Nanobody design against a putative Se/S carrier protein-like domain

The target is a putative Se/S carrier protein-like domain-containing protein from a Clostridiales bacterium, and the sequence used may be just one domain of it.

Target sequence: MNDYIIAVFSLRTSTMQFNSALNRGGVKSLVIETPKAASASCGISVRFDIKNLERAKDILKQSGIKNFVRFYRVSFMYNQTRLTPVN

Starting nanobody: QVQLQESGGGLVQAGGSLRLSCAASGTTVSKNLSGWYRQAPGKEREFVATIDRDGSTDYADSVKGRFTISRDNAKNTVYLQMNSLKPEDTAVYYCAVFKLGRVDDPNARNYWGQGTQVTVSS

This is the structural model for those sequences.
């Protein structure tokens, strides 16, 4: 099973800008509803495949997009979805 | 099949106004997050405005006070009213509809229109 990463921002505008930056940079990504377990969220987050985490980090750094909270790893265990903070 | 058709672009003098429309089919705009993006030549596509399911709106700082996003649910159409236009607003404007879902929802989708050109002359 492929795990996802979500990028959480405290502002919706930042979320939308990061989604655009990832897709332009060749990282397929979607806007999704932020899971309730994720704190400090604006309600929407950017989801992408975990294999692209390092590239996504580089794009974030180069973008200058503000109000980033953190990445979470989305895992599927015991027929449930788990969120684990990642660096 | 979801289709988004933008219209209302064109050439306008600085200080002028335009209203963009995005007619949607195959999805319901009032049940999704909708928005506008723009891309100027040689620049990254940037966020402009969103309108959420409850009608709440968000704007990029560069357009606050000048642009207004709205929708007509009966016509399944999203609008962008652009006032006090500046040459730096020149771009292709794209409509987007974000069919939001849970983090693991296979039906979550982001849809994009083909774009409409806005050119603001000095």
């Amino acid at each position: 099973m492929n795990d996802y990463i979500i990028a959480v921002f405290s502002l919706r505008t930042s979320t939308m800008q990061f989604n655009s930056a990832l897709n332009r940079g060749g990282v397929k990504s979607l806007v999704i509803e932020t899971p309730k377990a994720a704190s400090a969220s604006c309600g929407i987050s950017v989801r992408f495949d975990i294999k692209n985490l390092e590239r996504a980090k580089d794009i974030l750094k180069q973008s200058g997009i503000k109000n980033f909270v953190r990445f979470y790893r989305v895992s599927f265990m015991y027929n449930q979805t788990r969120l684990t903070p990642v660096n | 099949q979801v289709q988004l058709q933008e219209s209302g672009g064109g050439l306008v003098q600085a200080g002028g106004s335009l209203r963009l429309s995005c007619a949607a089919s195959g999805t319901t705009v009032s049940k999704n997050l909708s928005g506008w993006y723009r891309q100027a030549p040689g620049k990254e596509r940037e966020f402009v405005a969103t309108i959420d399911r409850d009608g709440s709106t968000d704007y990029a700082d560069s357009v606050k006070g000048r642009f207004t996003i709205s929708r007509d649910n009966a016509k399944n159409t999203v609008y962008l009213q652009m006032n006090s236009l500046k040459p730096e607003d020149t771009a292709v404007y794209y409509c987007a509809v974000f069919k939001l879902g849970r983090v693991d929802d296979p039906n979550a989708r982001n849809y994009w229109g083909q774009g409409t050109q806005v050119t603001v002359s000095s």

The site spans a helical stretch from Arg12 to Arg24, a strand from Leu30 to Glu33, and further strand residues including Arg47, Val74, Phe76 and Thr81. The nanobody initially meets the helical stretch mostly with its framework and CDR2, and the strands mostly with CDR3. Numbering is sequential along each chain and follows no antibody scheme.

All structures and binding effects here are model predictions, not experimental measurements. Each round mutates the best design so far, called the incumbent, and is compared with it.

Round 1. F98Y adds a hydroxyl to a CDR3 ring that rests on the target's Met16 and Val31. The modelled interaction is about as strong as before, so the starting design stays. Tyrosine keeps the same partners, and its hydroxyl appears to contribute little. Elsewhere, binder Asp58 loses its salt bridge to target Arg12.

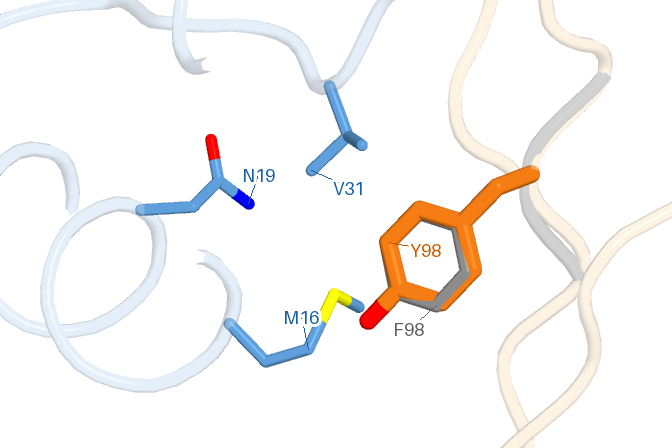
F98Y beside Met16, Asn19 and Val31, with the old side chain gray, the new one orange and target residues blue. Throughout, dashed lines are the polar contacts of just the one model drawn; the text follows the consensus of the predictions, so the two can differ.

Round 2. D104E lengthens a CDR3 acid that lies against target Phe76 and hydrogen-bonds to Thr81. Predicted binding is essentially unchanged, and the mutation is not kept. Glutamate only grazes the target's Arg47 and Thr81, which suggests that the aspartate's contacts are not critical.

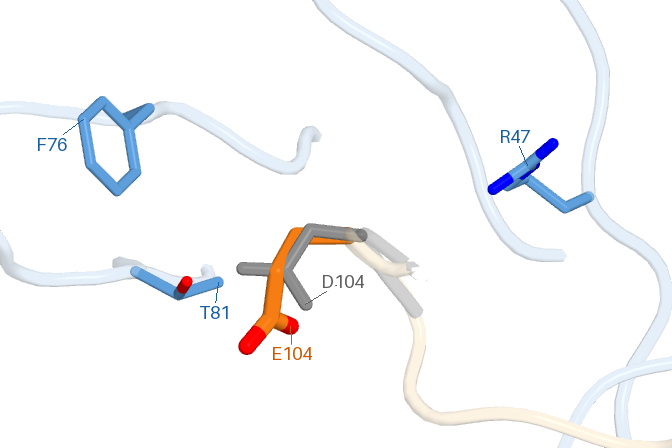
D104E with target Arg47, Phe76 and Thr81.

Round 3. D52H replaces a CDR2 aspartate that forms a salt bridge with target Arg12. The variant is expected to bind about as well as the incumbent, which remains. Histidine hydrogen-bonds to Arg12 and packs against it and target Ile44, while binder Ser56 also bonds to the arginine. These contacts may compensate for the missing charge.

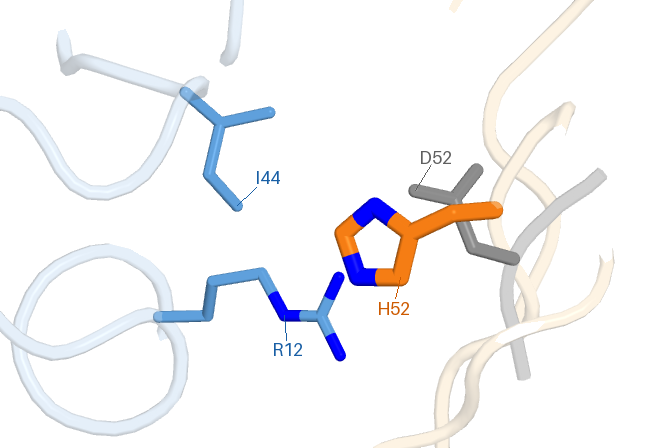
D52H with target Arg12 and Ile44.

Round 4. N110F puts an aromatic ring in place of a CDR3 asparagine that touches target Leu30 and hydrogen-bonds to the backbone of Val31. The modelled interaction gets weaker, and the mutation is dropped. Phenylalanine still meets Leu30 but cannot make the hydrogen bond, and binder Tyr37 loses its hold on target Met16. The ring may be too bulky here.

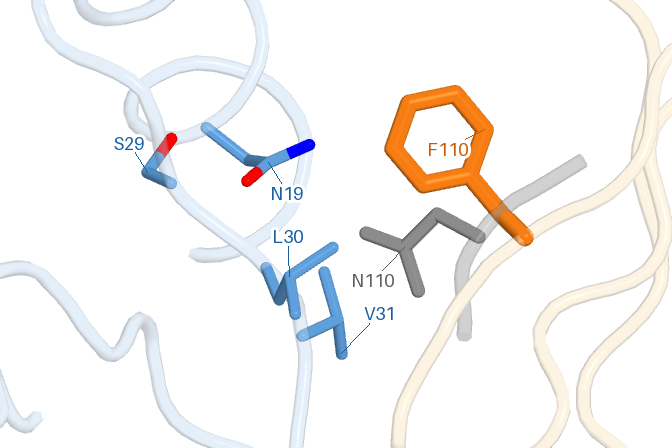
N110F with target Asn19, Ser29, Leu30 and Val31.

Round 5. N110T tries a small polar residue at the same position beside target Leu30 and Val31. Predicted strength holds about level, leaving the incumbent in place. Threonine merely brushes Leu30 and makes no bond to Val31. Since that loss is tolerated, size looks the better explanation for the phenylalanine result.

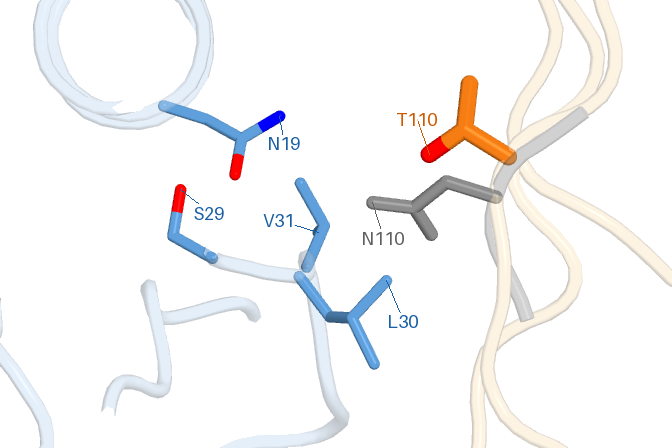
N110T with target Asn19, Ser29, Leu30 and Val31.

Round 6. L100I changes the branching of a CDR3 side chain lying along the target's Val31, Ile32 and Glu33. The modelled interaction gets much stronger, and this design becomes the incumbent. Isoleucine has the same partners, so its contacts alone do not explain the gain. Beta-branched residues favor an extended backbone, which may help the loop lie alongside the target strand. Elsewhere, binder Val103 now packs against target Arg47, and binder Arg45 against target Arg24 despite their like charges.

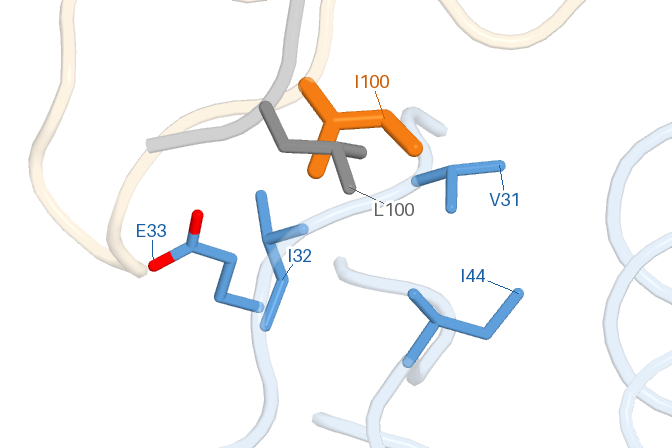
L100I with target Val31, Ile32, Glu33 and Ile44.

Round 7. D52W exchanges the aspartate paired with target Arg12 for a large aromatic residue. The result is expected to be a weaker binder and is set aside. Tryptophan covers the target's Arg12 and Ile44 but lacks the hydrogen bond that histidine makes, and neighboring binder Arg53 loses its salt bridge to target Glu33. Packing seems an incomplete substitute for polar pairing.

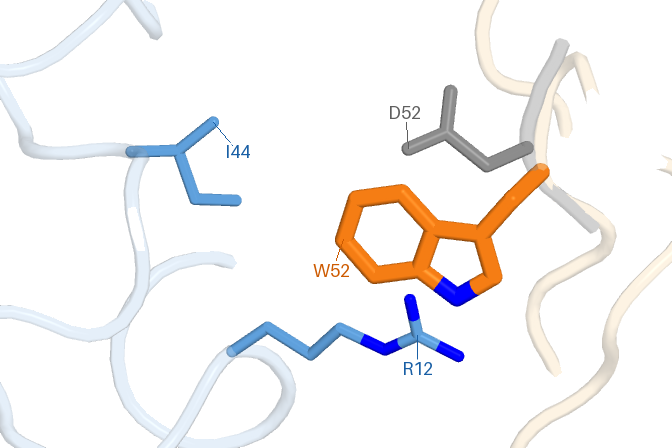
D52W with target Arg12 and Ile44.

Round 8. N110Y replaces an asparagine that, in the current incumbent, hydrogen-bonds to target Asn19 and the backbone of Ser29. Here the modelled interaction gets much weaker, so asparagine stays. Tyrosine bonds to Asn19 and the Val31 backbone and packs on Leu30. These reasonable contacts do not account for the drop, though it fits poor tolerance of bulk at this position.

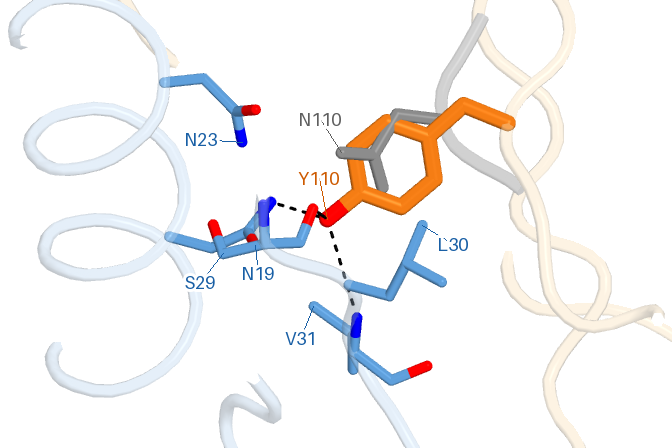
N110Y with target Asn19, Asn23, Ser29, Leu30 and Val31.

Round 9. D52V substitutes a small hydrophobic side chain for the acid that pairs with target Arg12. This variant is expected to be a much weaker binder and is discarded. Valine touches the arginine but offers its charged group neither a countercharge nor a hydrogen-bond acceptor, the likely source of the penalty.

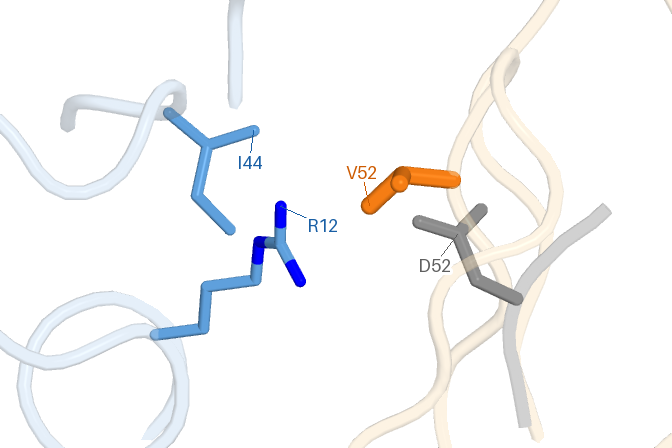
D52V with target Arg12 and Ile44.

Round 10. D52S places a short, neutral hydroxyl where the aspartate meets target Arg12. Again the modelled interaction is far weaker, and the incumbent stands. Serine hardly reaches the arginine. Polarity alone is apparently insufficient: the side chain seems to need enough reach to bond with Arg12, as aspartate and histidine have.

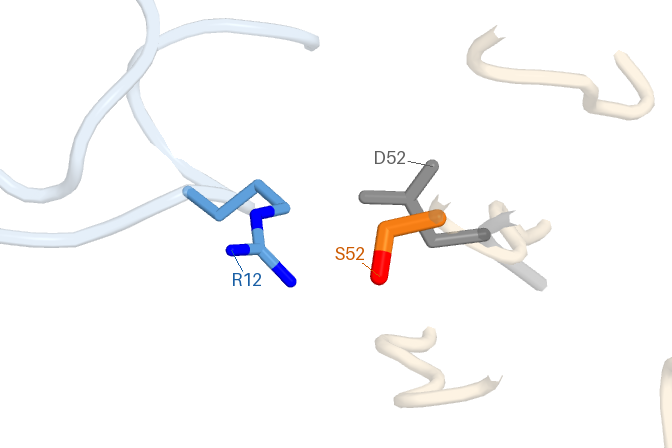
D52S with target Arg12.

Round 11. V103F enlarges a CDR3 residue that sits among the target's Ile32, Pro35, Arg47 and Val74, with its backbone hydrogen-bonded to Arg47. A much weaker binder is expected, and valine is retained. The ring keeps most of these contacts and also reaches target Ile6 and Thr81, while binder Asn110 loses its bond to the Ser29 backbone. Accommodating the ring may displace the rest of the loop.

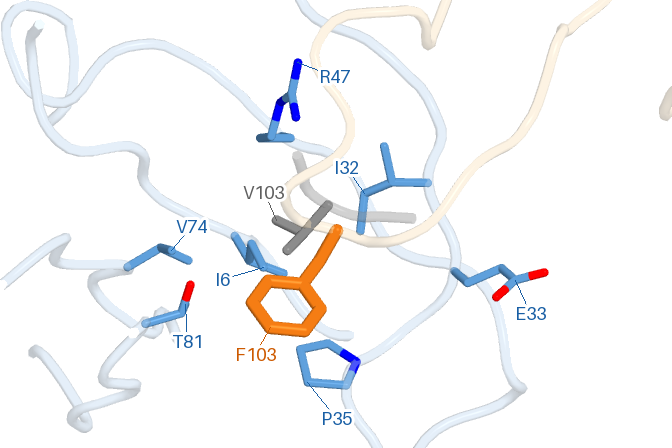
V103F with target Ile6, Ile32, Pro35, Arg47, Val74 and Thr81.

Round 12. N110R brings a long, positive side chain to the position that bonds with target Asn19 and Ser29. The modelled interaction weakens sharply, and the mutation is rejected. Arginine bonds to target Asn23 instead, and binder Tyr37 loses contacts with the target's Met16 backbone and Ser20. As with the aromatic substitutions, a large residue probably disturbs the fit nearby.

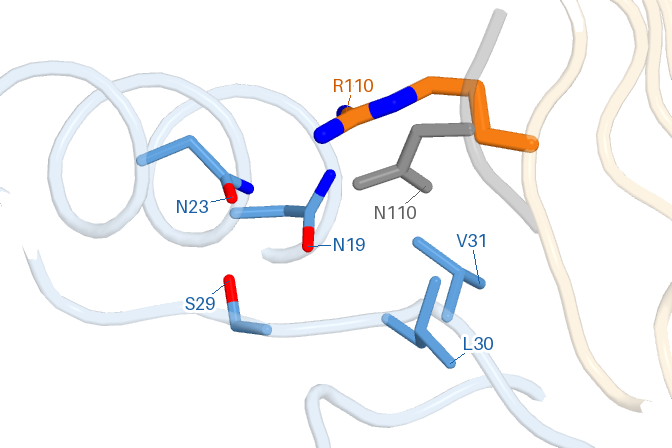
N110R with target Asn19, Asn23, Ser29, Leu30 and Val31.

Round 13. Y59W in CDR2 is combined with D105G and R109S in CDR3. The old residues only skim the target, at Thr13, Arg47 and Leu30 respectively. Together they yield what is expected to be a stronger binder, and all are carried forward. The new residues remain peripheral, but CDR3 settles differently. Binder Gly101 gains a backbone-to-backbone hydrogen bond with target Val31, and binder Ala108 packs against Leu30. Binder Val103 leaves Ile32 and switches its backbone bond from target Arg47 to Tyr4. Better loop seating may explain the gain, although no single mutation can be credited.

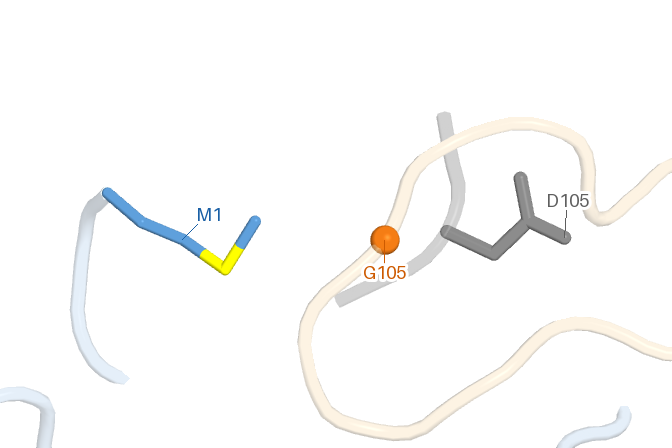
D105G with target Met1.

Round 14. D104F replaces an aspartate that now makes only glancing contact with target Met1 and Phe76. The modelled interaction becomes much weaker, so the incumbent is unchanged. Phenylalanine spreads over the target's Asn2, Val74, Ser75, Phe76 and Thr81, while binder Val103 moves its backbone bond from Tyr4 back to Arg47. The added packing may draw the loop out of a better arrangement.

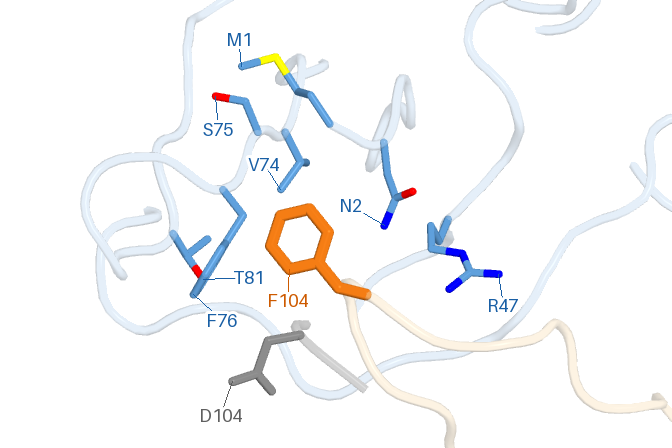
D104F with target Met1, Asn2, Val74, Ser75, Phe76 and Thr81.

Round 15. D52E, D58V and F98P are made together. Both aspartates form salt bridges with target Arg12, Asp58 also touches Thr13, and Phe98 rests on Met16. The combination is expected to be a far weaker binder and is abandoned. It has no reliably predicted placement, so new contacts cannot be read. Disturbed pairing with Arg12, loss of the ring and a proline-constrained backbone are all plausible causes that this round cannot separate.

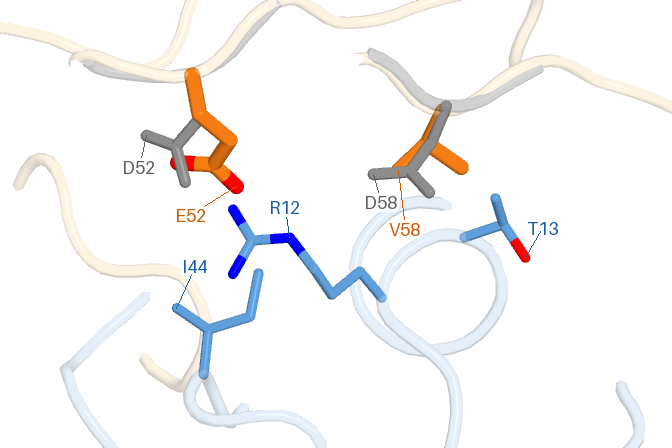
D58V and D52E with target Arg12, Thr13 and Ile44, the variant overlaid on the earlier design's pose.

Round 16. G101E adds an acidic side chain to a CDR3 glycine whose backbone hydrogen-bonds to the backbones of target Val31 and Glu33. The modelled interaction gets much weaker, and glycine stays. The model cannot settle on a trustworthy binding arrangement. Close backbone pairing may leave no room for a side chain, and a negative charge near Glu33 could add repulsion.

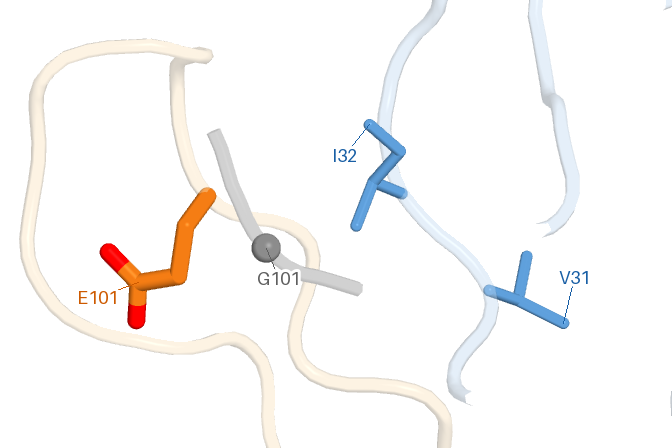
G101E with target Val31 and Ile32.

Round 17. D58Q neutralizes and lengthens the CDR2 acid that pairs with target Arg12 and touches Thr13. This design is expected to be a weaker binder and is not adopted. Glutamine packs against both residues and hydrogen-bonds to the Thr13 backbone, which apparently does not repay the lost salt bridge.

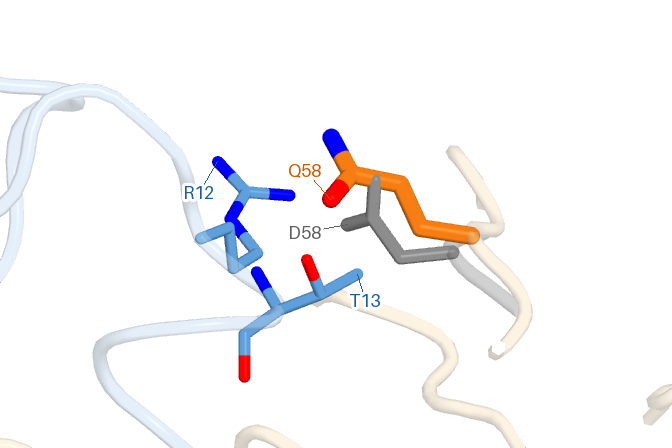
D58Q with target Arg12 and Thr13.

Round 18. V103K, D104F and N110Y all alter CDR3. Beforehand, Val103 touches target Pro35 and bonds through its backbone to Tyr4, Asp104 grazes Met1 and Phe76, and Asn110 bonds to Asn19 and Ser29. The modelled interaction is far weaker, and none is kept. The nanobody shifts on the target: Lys103 brushes Leu30, Phe104 lies on Lys28, Ser29 and Leu30, and Tyr110 meets Met16. Binder Gly101 loses its backbone pairing with Glu33. D104F and N110Y are each unfavorable alone, so the lysine's share is unclear.

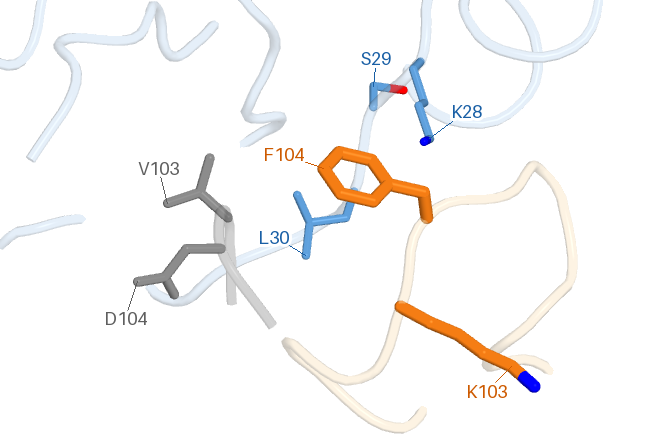
V103K and D104F with target Lys28, Ser29 and Leu30, the old binder overlaid on the new pose.

Round 19. T50M lengthens a CDR2 residue that makes only faint contact with target Met16. The modelled interaction gets stronger, and the variant becomes the incumbent. Methionine packs against target Arg12, while binder Ser56 gains a hydrogen bond to that arginine and the Gly105 backbone gains one to target Arg47. The flexible, nonpolar side chain probably supports Arg12 without displacing the aspartates that pair with it.

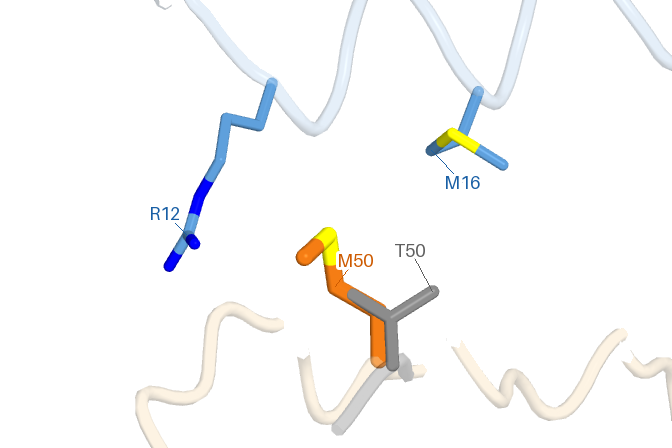
T50M with target Arg12 and Met16.

The best design overall is the one from round 19, carrying T50M, Y59W, L100I, D105G and R109S. It is expected to be a much stronger binder than the starting nanobody, and its interface is predicted with confidence.

Final sequence: QVQLQESGGGLVQAGGSLRLSCAASGTTVSKNLSGWYRQAPGKEREFVAMIDRDGSTDWADSVKGRFTISRDNAKNTVYLQMNSLKPEDTAVYYCAVFKIGRVDGPNASNYWGQGTQVTVSS

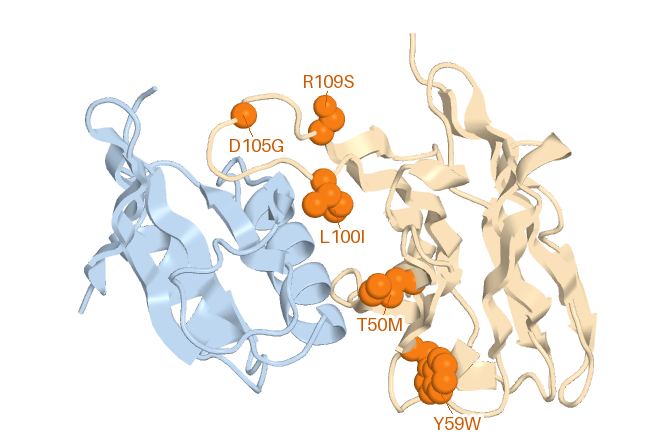
The final complex, with the target pale blue, the binder pale orange and side chains that differ from the start as orange spheres.

Around target Arg12, the predictions favor binder aspartates at 52 and 58, with methionine at 50 for packing and Ser56 as a further hydrogen-bond partner. Histidine at 52 is tolerated in the starting design, but residues there that fail to bond with the arginine are disfavored, as is glutamine at 58. Target Met16 is met by binder Leu33, Tyr37, Phe47 and Phe98, a largely hydrophobic group in which tyrosine at 98 makes little difference.

Along the target strand from Val31 to Glu33, the predictions favor isoleucine at binder position 100, the largest modelled gain, followed by glycine at 101 for backbone pairing. Binder Arg53 supplies a countercharge for Glu33. Trp59, Gly105 and Ser109 are supported only as a set.

Elsewhere in CDR3, the predictions favor modest side chains: valine at 103, an acid at 104, and a compact polar residue such as asparagine at 110. Avoid glutamate at 101, phenylalanine at 103 or 104, and aromatic residues or arginine at 110. In these models, added bulk at those positions weakens the interaction even when it touches more of the target.